# Fitting a minibinder to serine acetyltransferase

Serine acetyltransferase, here from Enterobacterales, catalyzes the first step in making cysteine from serine. The site for our 67-residue minibinder is a mostly helical surface toward the N-terminus of the target sequence, where a hydrophobic patch lies beside a helix bearing a tryptophan and basic side chains.

Target sequence: MLKNIGHVWREVKAAGSIKAKLVILLFRLSTIYQSSNALLKIISIPFVVLNKVINEWLFCVEIPHRTQIGFGLKIYHPHCIVVNSDVIIGANCTLRQGVTIGSVINREGHTTKSPVLGNQVELGANAILLGDITLGDNVKVGAGTVVTKSLAAGKVVVGYGARELN

Starting binder: LHLLEAQIFVNLSIVILAKLMEKEVEEDEDELSEEEKEEMKKAIRMVRKIAEKNLKMNLEMYEAITN

In silico complex, binder last:
């Protein structure tokens, strides 16, 4: 984990707001708890707590410390984000406000695995990804779109457009 | 008292982590430019010095309360 400190530095520097910088930094420091080194696990405990208290409780950005997210994470308007701990996100992905990435309960009554995202995936505001699905590299999901099926690399998807009512 | 003990743990953790980060930055031979190394070390040292100051204050207050 510490061998990637340069990647974390660049990620934090590239973040556009102080809130986004803090969210990313606290999340990344909290992931040190996954180290096999007992000293690193112990000294990372405060950051696991801060990722919970500051990011999740105060800023409403729920990204658990064990979530696997590739470097180059961009978060625009970091609030009301929920990512399940078993979600996998590749490098250089973008999350926006209101994004939800999680599992569902299948027909047998069991919780599915959570989504797996490739590299350079862009999620629009309030995009919702549910279930045991894979999004390939360079997928773009439009604002307010609910995705429940896997998407091949390079696909661009949107939900329903506005409908005029009389 | 328990809040003060938690603050001691937090500040000590920051100091140790900052020292380890400074070492990792110094020993990096293949990903960081010399400019990036110096910028990072300066930032990490600033955080470490603040945490050391806070830790000193925490320990002095702890002794005052527990004596």
């Amino acid at each position: 984990m510490l061998k990637n400190i340069g990647h974390v530095w660049r990620e934090v520097k590239a973040a556009g707001s102080i809130k986004a910088k803090l969210v990313i930094l606290l999340f990344r420091l909290s992931t040190i708890y996954q180290s096999s080194n007992a000293l690193l696990k112990i000294i990372s405990i405060p950051f696991v707590v801060l990722n919970k208290v500051i990011n999740e409780w105060l800023f409403c950005v729920e990204i658990p410390h064990r979530t696997q997210i590739g470097f180059g994470l961009k978060i625009y308007h970091p609030h009301c984000i929920v990512v399940n701990s078993d979600v996998i996100i590749g490098a250089n992905c973008t999350l926006r406000q209101g994004v939800t990435i999680g599992s569902v309960i299948n027909r047998e009554g069991h919780t599915t695995k959570s989504p797996v995202l490739g590299n350079q995936v862009e999620l629009g505001a309030n995009a919702i990804l549910l279930g045991d699905i894979t999004l390939g590299d360079n997928v773009k999901v439009g604002a307010g779109t609910v995705v429940t099926k896997s998407l091949a690399a390079g696909k661009v998807v949107v939900g329903y457009g506005a409908r005029e009512l009389n | 008292l328990h809040l003060l003990e938690a603050q001691i743990f937090v500040n000590l953790s920051i100091v140790i982590l900052a020292k380890l980060m400074e070492k990792e930055v110094e020993e990096d031979e293949d990903e960081l430019s010399e400019e990036e190394k110096e910028e990072m070390k300066k930032a990490i040292r600033m955080v470490r010095k603040i945490a050391e100051k806070n830790l000193k204050m925490n320990l002095e207050m702890y002794e005052a309360i527990t004596n």

The binder meets this site with two helices and the loop between them. Each mutant is made from, and compared with, the best design so far, which we call the working design. All structures and effects described here are a model's predictions, and none has been checked by experiment.

## The charged edge and the face of helix 1

The mutant L3I/E39K alters both binder helices. Leu3, in helix 1, has no lasting contact with the target, while Glu39, in helix 2, forms a salt bridge with target Lys13. By the model, this mutant is less likely to bind, and its placement on the target is uncertain. Repulsion between two lysines is a plausible cause, though this pair of mutations cannot separate it from an effect of L3I.

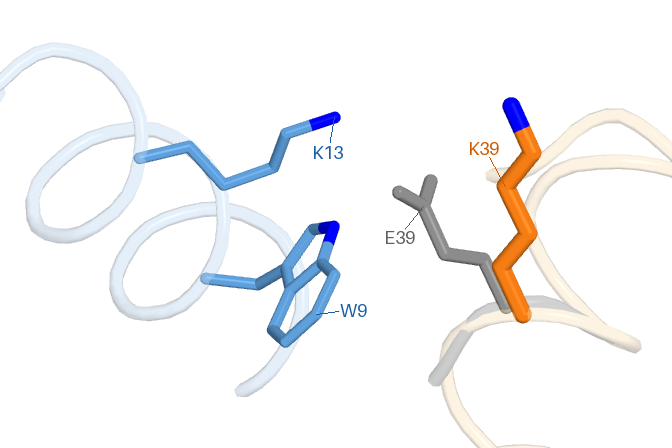
E39K laid onto the working design's pose, with the old side chain in gray, the new one in orange, and target Trp9 and Lys13 in blue. Dashes in these pictures mark polar contacts in a single prediction; the discussion ignores those that don't recur across predictions.

E24V replaces a helix 1 glutamate that rests against target Leu2 and Lys3. The mutation is predicted to destabilize the complex severely, and no reliable pose emerges. Glutamate can pack with its carbon stem while offering a negative charge to a nearby lysine. Valine, shorter and uncharged, probably gives up both advantages.

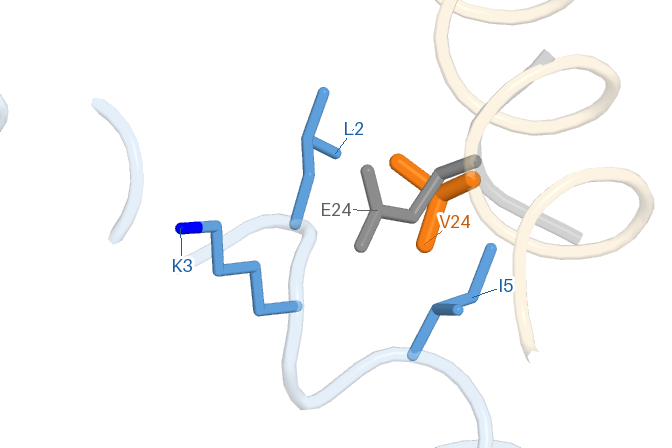
E24V overlaid on the working design's pose, beside target Leu2, Lys3 and Ile5.

In the middle of helix 1, binder Ile16 lies against target Ile43. I16Y puts an aromatic ring there, and the model rates the mutant less likely to bind. The tyrosine's contacts cannot be assigned, but its bulk and polar tip may be ill suited to a snug meeting of aliphatic side chains.

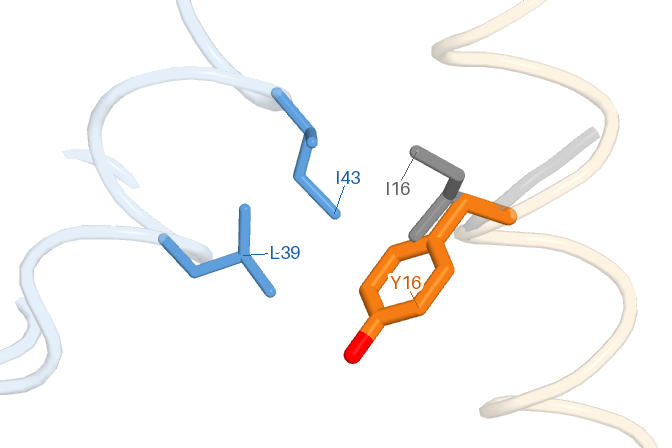
I16Y with target Leu39 and Ile43.

E39H exchanges the binder's salt-bridge partner for target Lys13 for a histidine. The predicted result is a less stable complex with no well-defined arrangement. Histidine is mostly uncharged at neutral pH, so simply losing the attraction to the lysine may be enough to hurt.

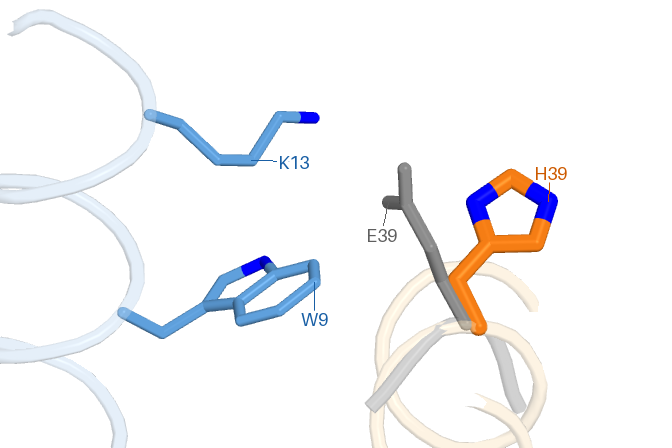
E39H superimposed on the working design's pose, near target Trp9 and Lys13.

S13T adds one methyl group to a helix 1 serine that nestles against target Ile43 and Pro46. Binding becomes much less likely, by the model, which can no longer place the binder with confidence. There may be no room for the methyl, and threonine's branch next to the backbone is also awkward in a helix.

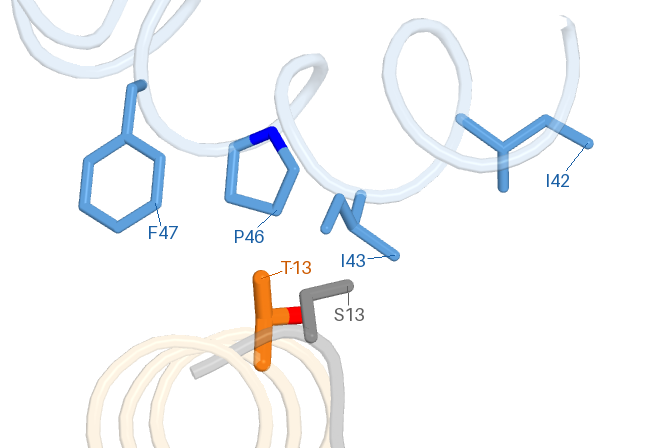
S13T among target Ile42, Ile43, Pro46 and Phe47.

I16W installs the largest side chain where binder Ile16 meets target Ile43. It is predicted to destabilize the complex strongly. Without a dependable pose the reason is a guess, but tryptophan fares worse than tyrosine, as one would expect if large rings crowd this contact.

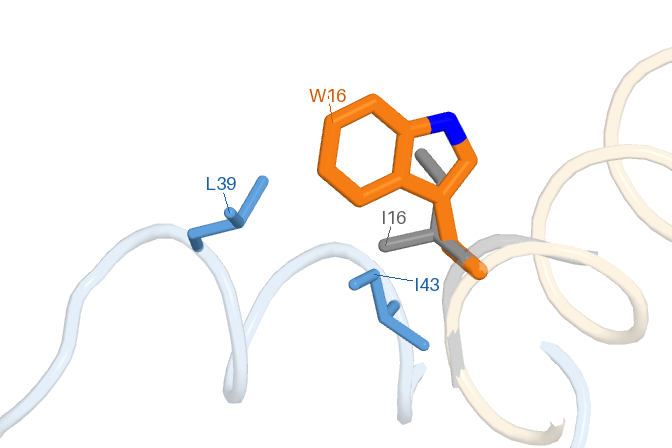
I16W next to target Leu39 and Ile43.

## The hydrophobic center and its neighbors

L17I/M40R changes a hydrophobic contact on each helix. Binder Leu17 sits against target Ile32, Ile43 and Phe47, and binder Met40 against target Ile5, Gly6 and Trp9. The model finds this mutant far less likely to bind and leaves its position unresolved. Isoleucine moves a branch toward the backbone, while arginine brings charge to a nonpolar spot on an already basic helix. Either could be responsible.

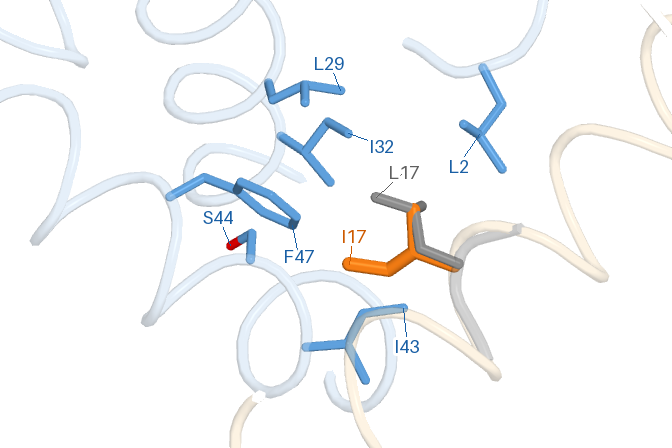
L17I laid onto the working design's pose, with target residues including Ile32, Ile43 and Phe47.

With E39W, a tryptophan takes over from the binder glutamate that pairs with target Lys13. This is predicted to destabilize the complex, and the new contacts are uncertain. An indole ring can in principle lie against a lysine or another ring, but here it apparently cannot make up for the salt bridge.

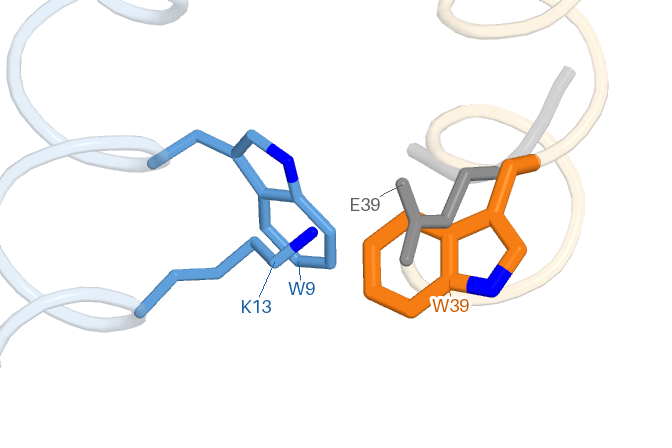
E39W overlaid on the working design's pose, with target Trp9 and Lys13.

L17F enlarges the binder leucine that touches target Ile32, Ile43 and Phe47. The mutant is less likely to bind, according to the model, and has no trustworthy pose. Since phenylalanine is also hydrophobic, the difficulty is probably shape: a flat, rigid ring may not settle where leucine's forked tip does.

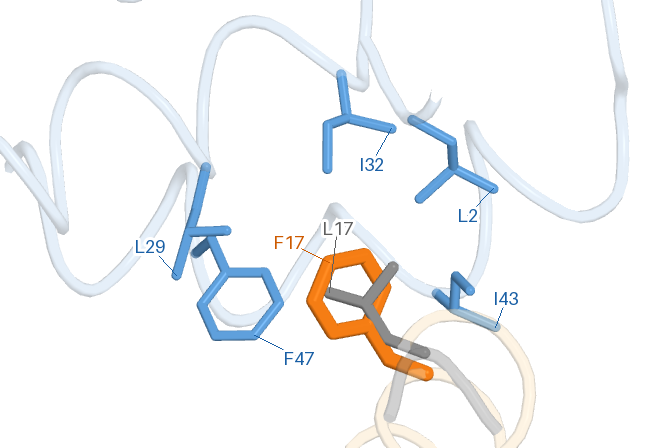
L17F surrounded by target Leu2, Leu29, Ile32, Ile43 and Phe47.

I44L shifts a methyl branch in a helix 2 residue that only grazes target Ile5. The mutation is predicted to stabilize the complex greatly, and this mutant becomes the working design. Leu44 touches target Ile5 just as lightly, so the contacts do not explain the gain. Leucine favors helices more than isoleucine does, and it may help the binder hold its shape.

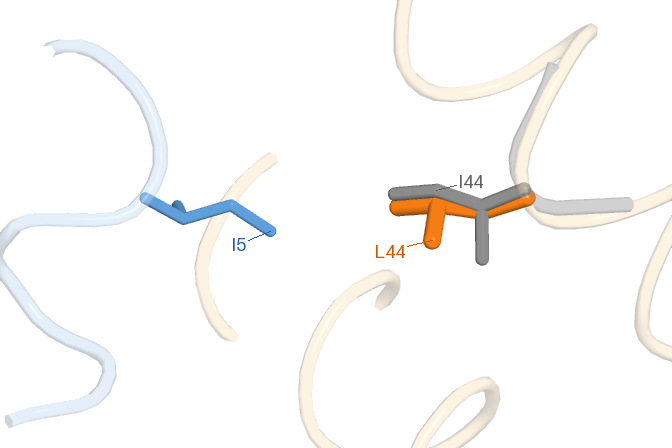
I44L beside target Ile5.

## The salt bridges and the flanks of the patch

On the design that now carries Leu44, E39S shortens the binder side chain that reaches to target Lys13. The model makes binding far less likely and finds no clear docking arrangement. Serine is too small for crowding to be a likely cause, which points to the lost charge, perhaps along with a less stable helix.

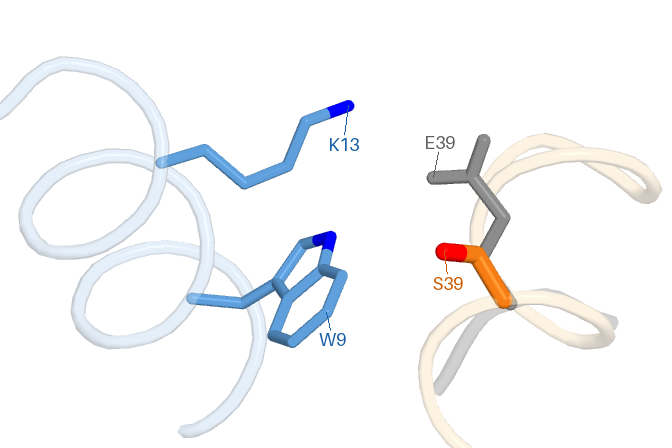
E39S with target Trp9 and Lys13.

I16L swaps binder Ile16, the neighbor of target Ile43, for its isomer. A large destabilization of the complex is predicted. Leu16 still lies against target Ile43, so no lost partner accounts for it. Taken with the tyrosine and tryptophan mutants, this suggests that position 16 depends on isoleucine's exact shape. The same substitution can thus have opposite effects at positions 16 and 44.

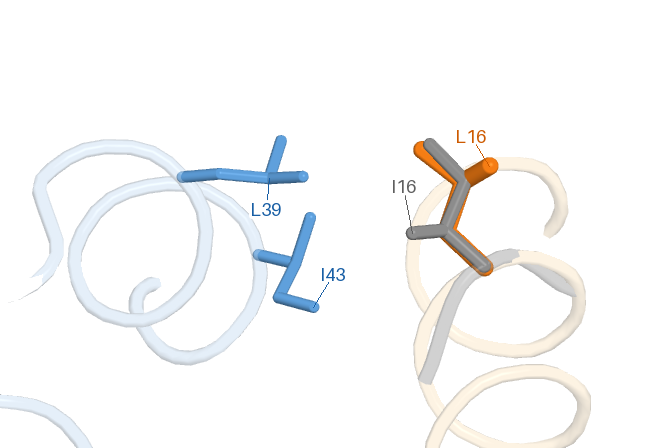
I16L alongside target Leu39 and Ile43.

E36Q/L44M neutralizes binder Glu36, which forms a salt bridge with target Arg10, and replaces binder Leu44, which brushes target Ile5. Together the mutations leave the design much less likely to bind, by the model, with its pose undetermined. Glutamine can hydrogen bond but cannot form an ion pair, and flexible methionine may brace the binder less well than leucine. Their separate shares are unknown.

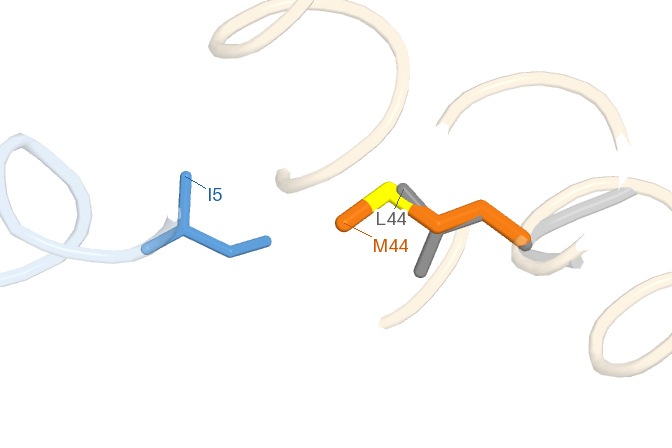
L44M superimposed on the working design's pose, near target Ile5.

E39K, this time without L3I, reverses the binder charge facing target Lys13. It is predicted to destabilize the complex sharply, and the model cannot settle on a placement. The reversal is therefore costly by itself, plausibly because attraction turns into repulsion. Lysine, histidine, tryptophan and serine differ widely, but all lack the negative charge this position seems to need.

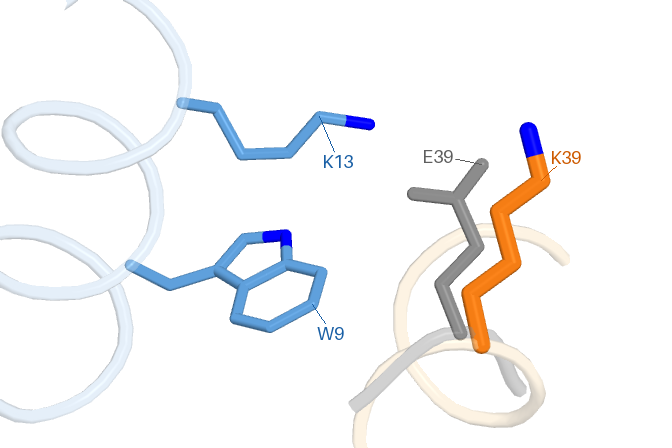
E39K laid onto the working design's pose, beside target Trp9 and Lys13.

F9I/E36W removes one aromatic side chain and adds another. Binder Phe9 covers target Ile42, Ile45 and Pro46, while binder Glu36 pairs with target Arg10. By the model, this mutant is far less likely to bind, and its contacts cannot be read reliably. Isoleucine may cover too little of the patch, and tryptophan cannot keep the salt bridge, but neither mutation is tested alone.

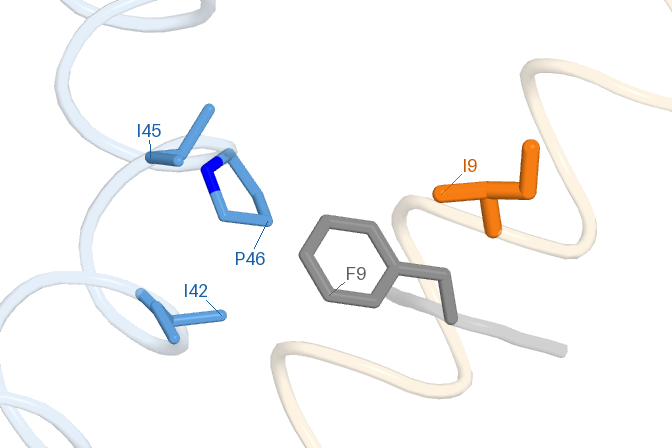
F9I with target Ile42, Ile45 and Pro46.

## The target's tryptophan and the interface rim

I14V/A43F trims binder Ile14, in glancing contact with target Phe47, and enlarges binder Ala43, which sits against target Trp9. The mutant is more likely to bind, by the model, so both mutations join I44L in the working design. Val14 still only skims target Phe47, and Phe43 now rests on target Trp9. A phenyl ring could cover much more of the indole than a methyl group does, although a contribution from I14V cannot be excluded.

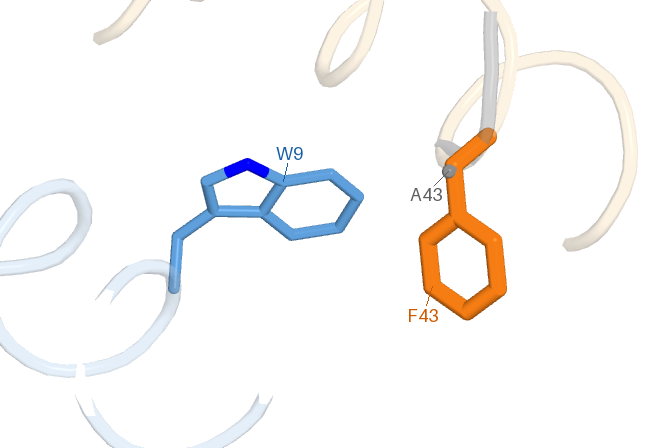
A43F next to target Trp9.

L20F/L44Y turns two binder leucines into aromatics. Leu20 makes faint contact with target Leu2, Leu40 and Ile43, as Leu44 does with target Ile5. The pair is predicted to destabilize the complex heavily and yields no credible pose. Light contact need not mean spare room, and either ring might crowd the target or the binder's own helices.

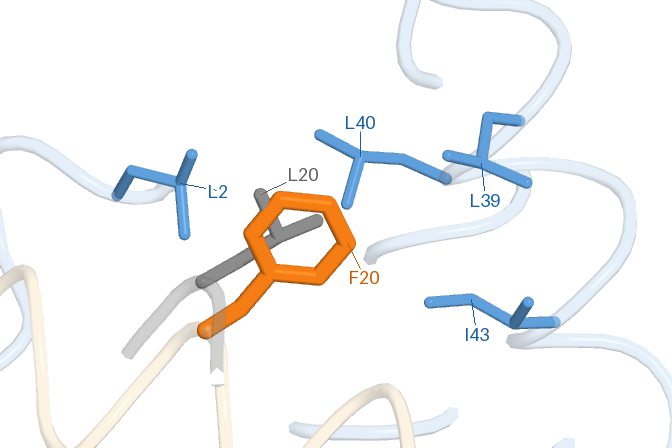
L20F among target Leu2, Leu39, Leu40 and Ile43.

## The interface as a whole

The best design in the series is I14V/A43F/I44L, which the model rates far more likely to bind than the starting binder.

Final binder: LHLLEAQIFVNLSVVILAKLMEKEVEEDEDELSEEEKEEMKKFLRMVRKIAEKNLKMNLEMYEAITN

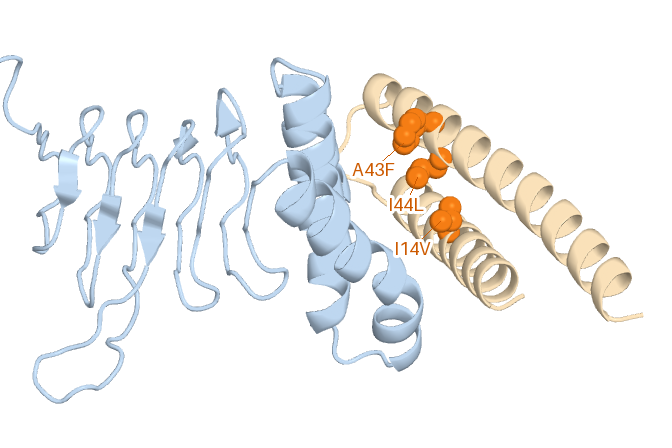
The final complex, with the target in pale blue, the binder in pale orange, and the side chains changed by I14V/A43F/I44L as orange spheres.

Along binder helix 1, the predictions favor a close fit to the target's hydrophobic patch. Phe9 and Val10 gather around target Pro46, a small serine at position 13 fits against target Ile43 and Pro46, and Ile16 and Leu17 continue the packing around target Ile43. Farther along, binder Met21, Glu24 and Val25 meet the target's N-terminal end, with glutamate strongly preferred to valine at position 24. In the binder's loop, Glu31 hydrogen bonds to target His7 and makes a backbone hydrogen bond with target Arg10, though no mutant tests its importance.

On binder helix 2, the predictions favor acidic side chains opposite the target's basic ones. The case is strongest for Glu39 facing target Lys13, while support for Glu36 facing target Arg10 comes only from double mutants. Binder Met40 supplies nonpolar contact with target Ile5 and Trp9. Phenylalanine at position 43, against that same tryptophan, is favored in combination with Val14, and leucine is the preferred residue among those tried at position 44.

The changes to avoid, by these predictions, are removing or reversing the negative charge at binder position 39, enlarging Ser13 to threonine, reshaping Ile16, and putting a ring in place of Leu17. This target appears to reward matched charges at the edge of the site and precisely shaped side chains at its center.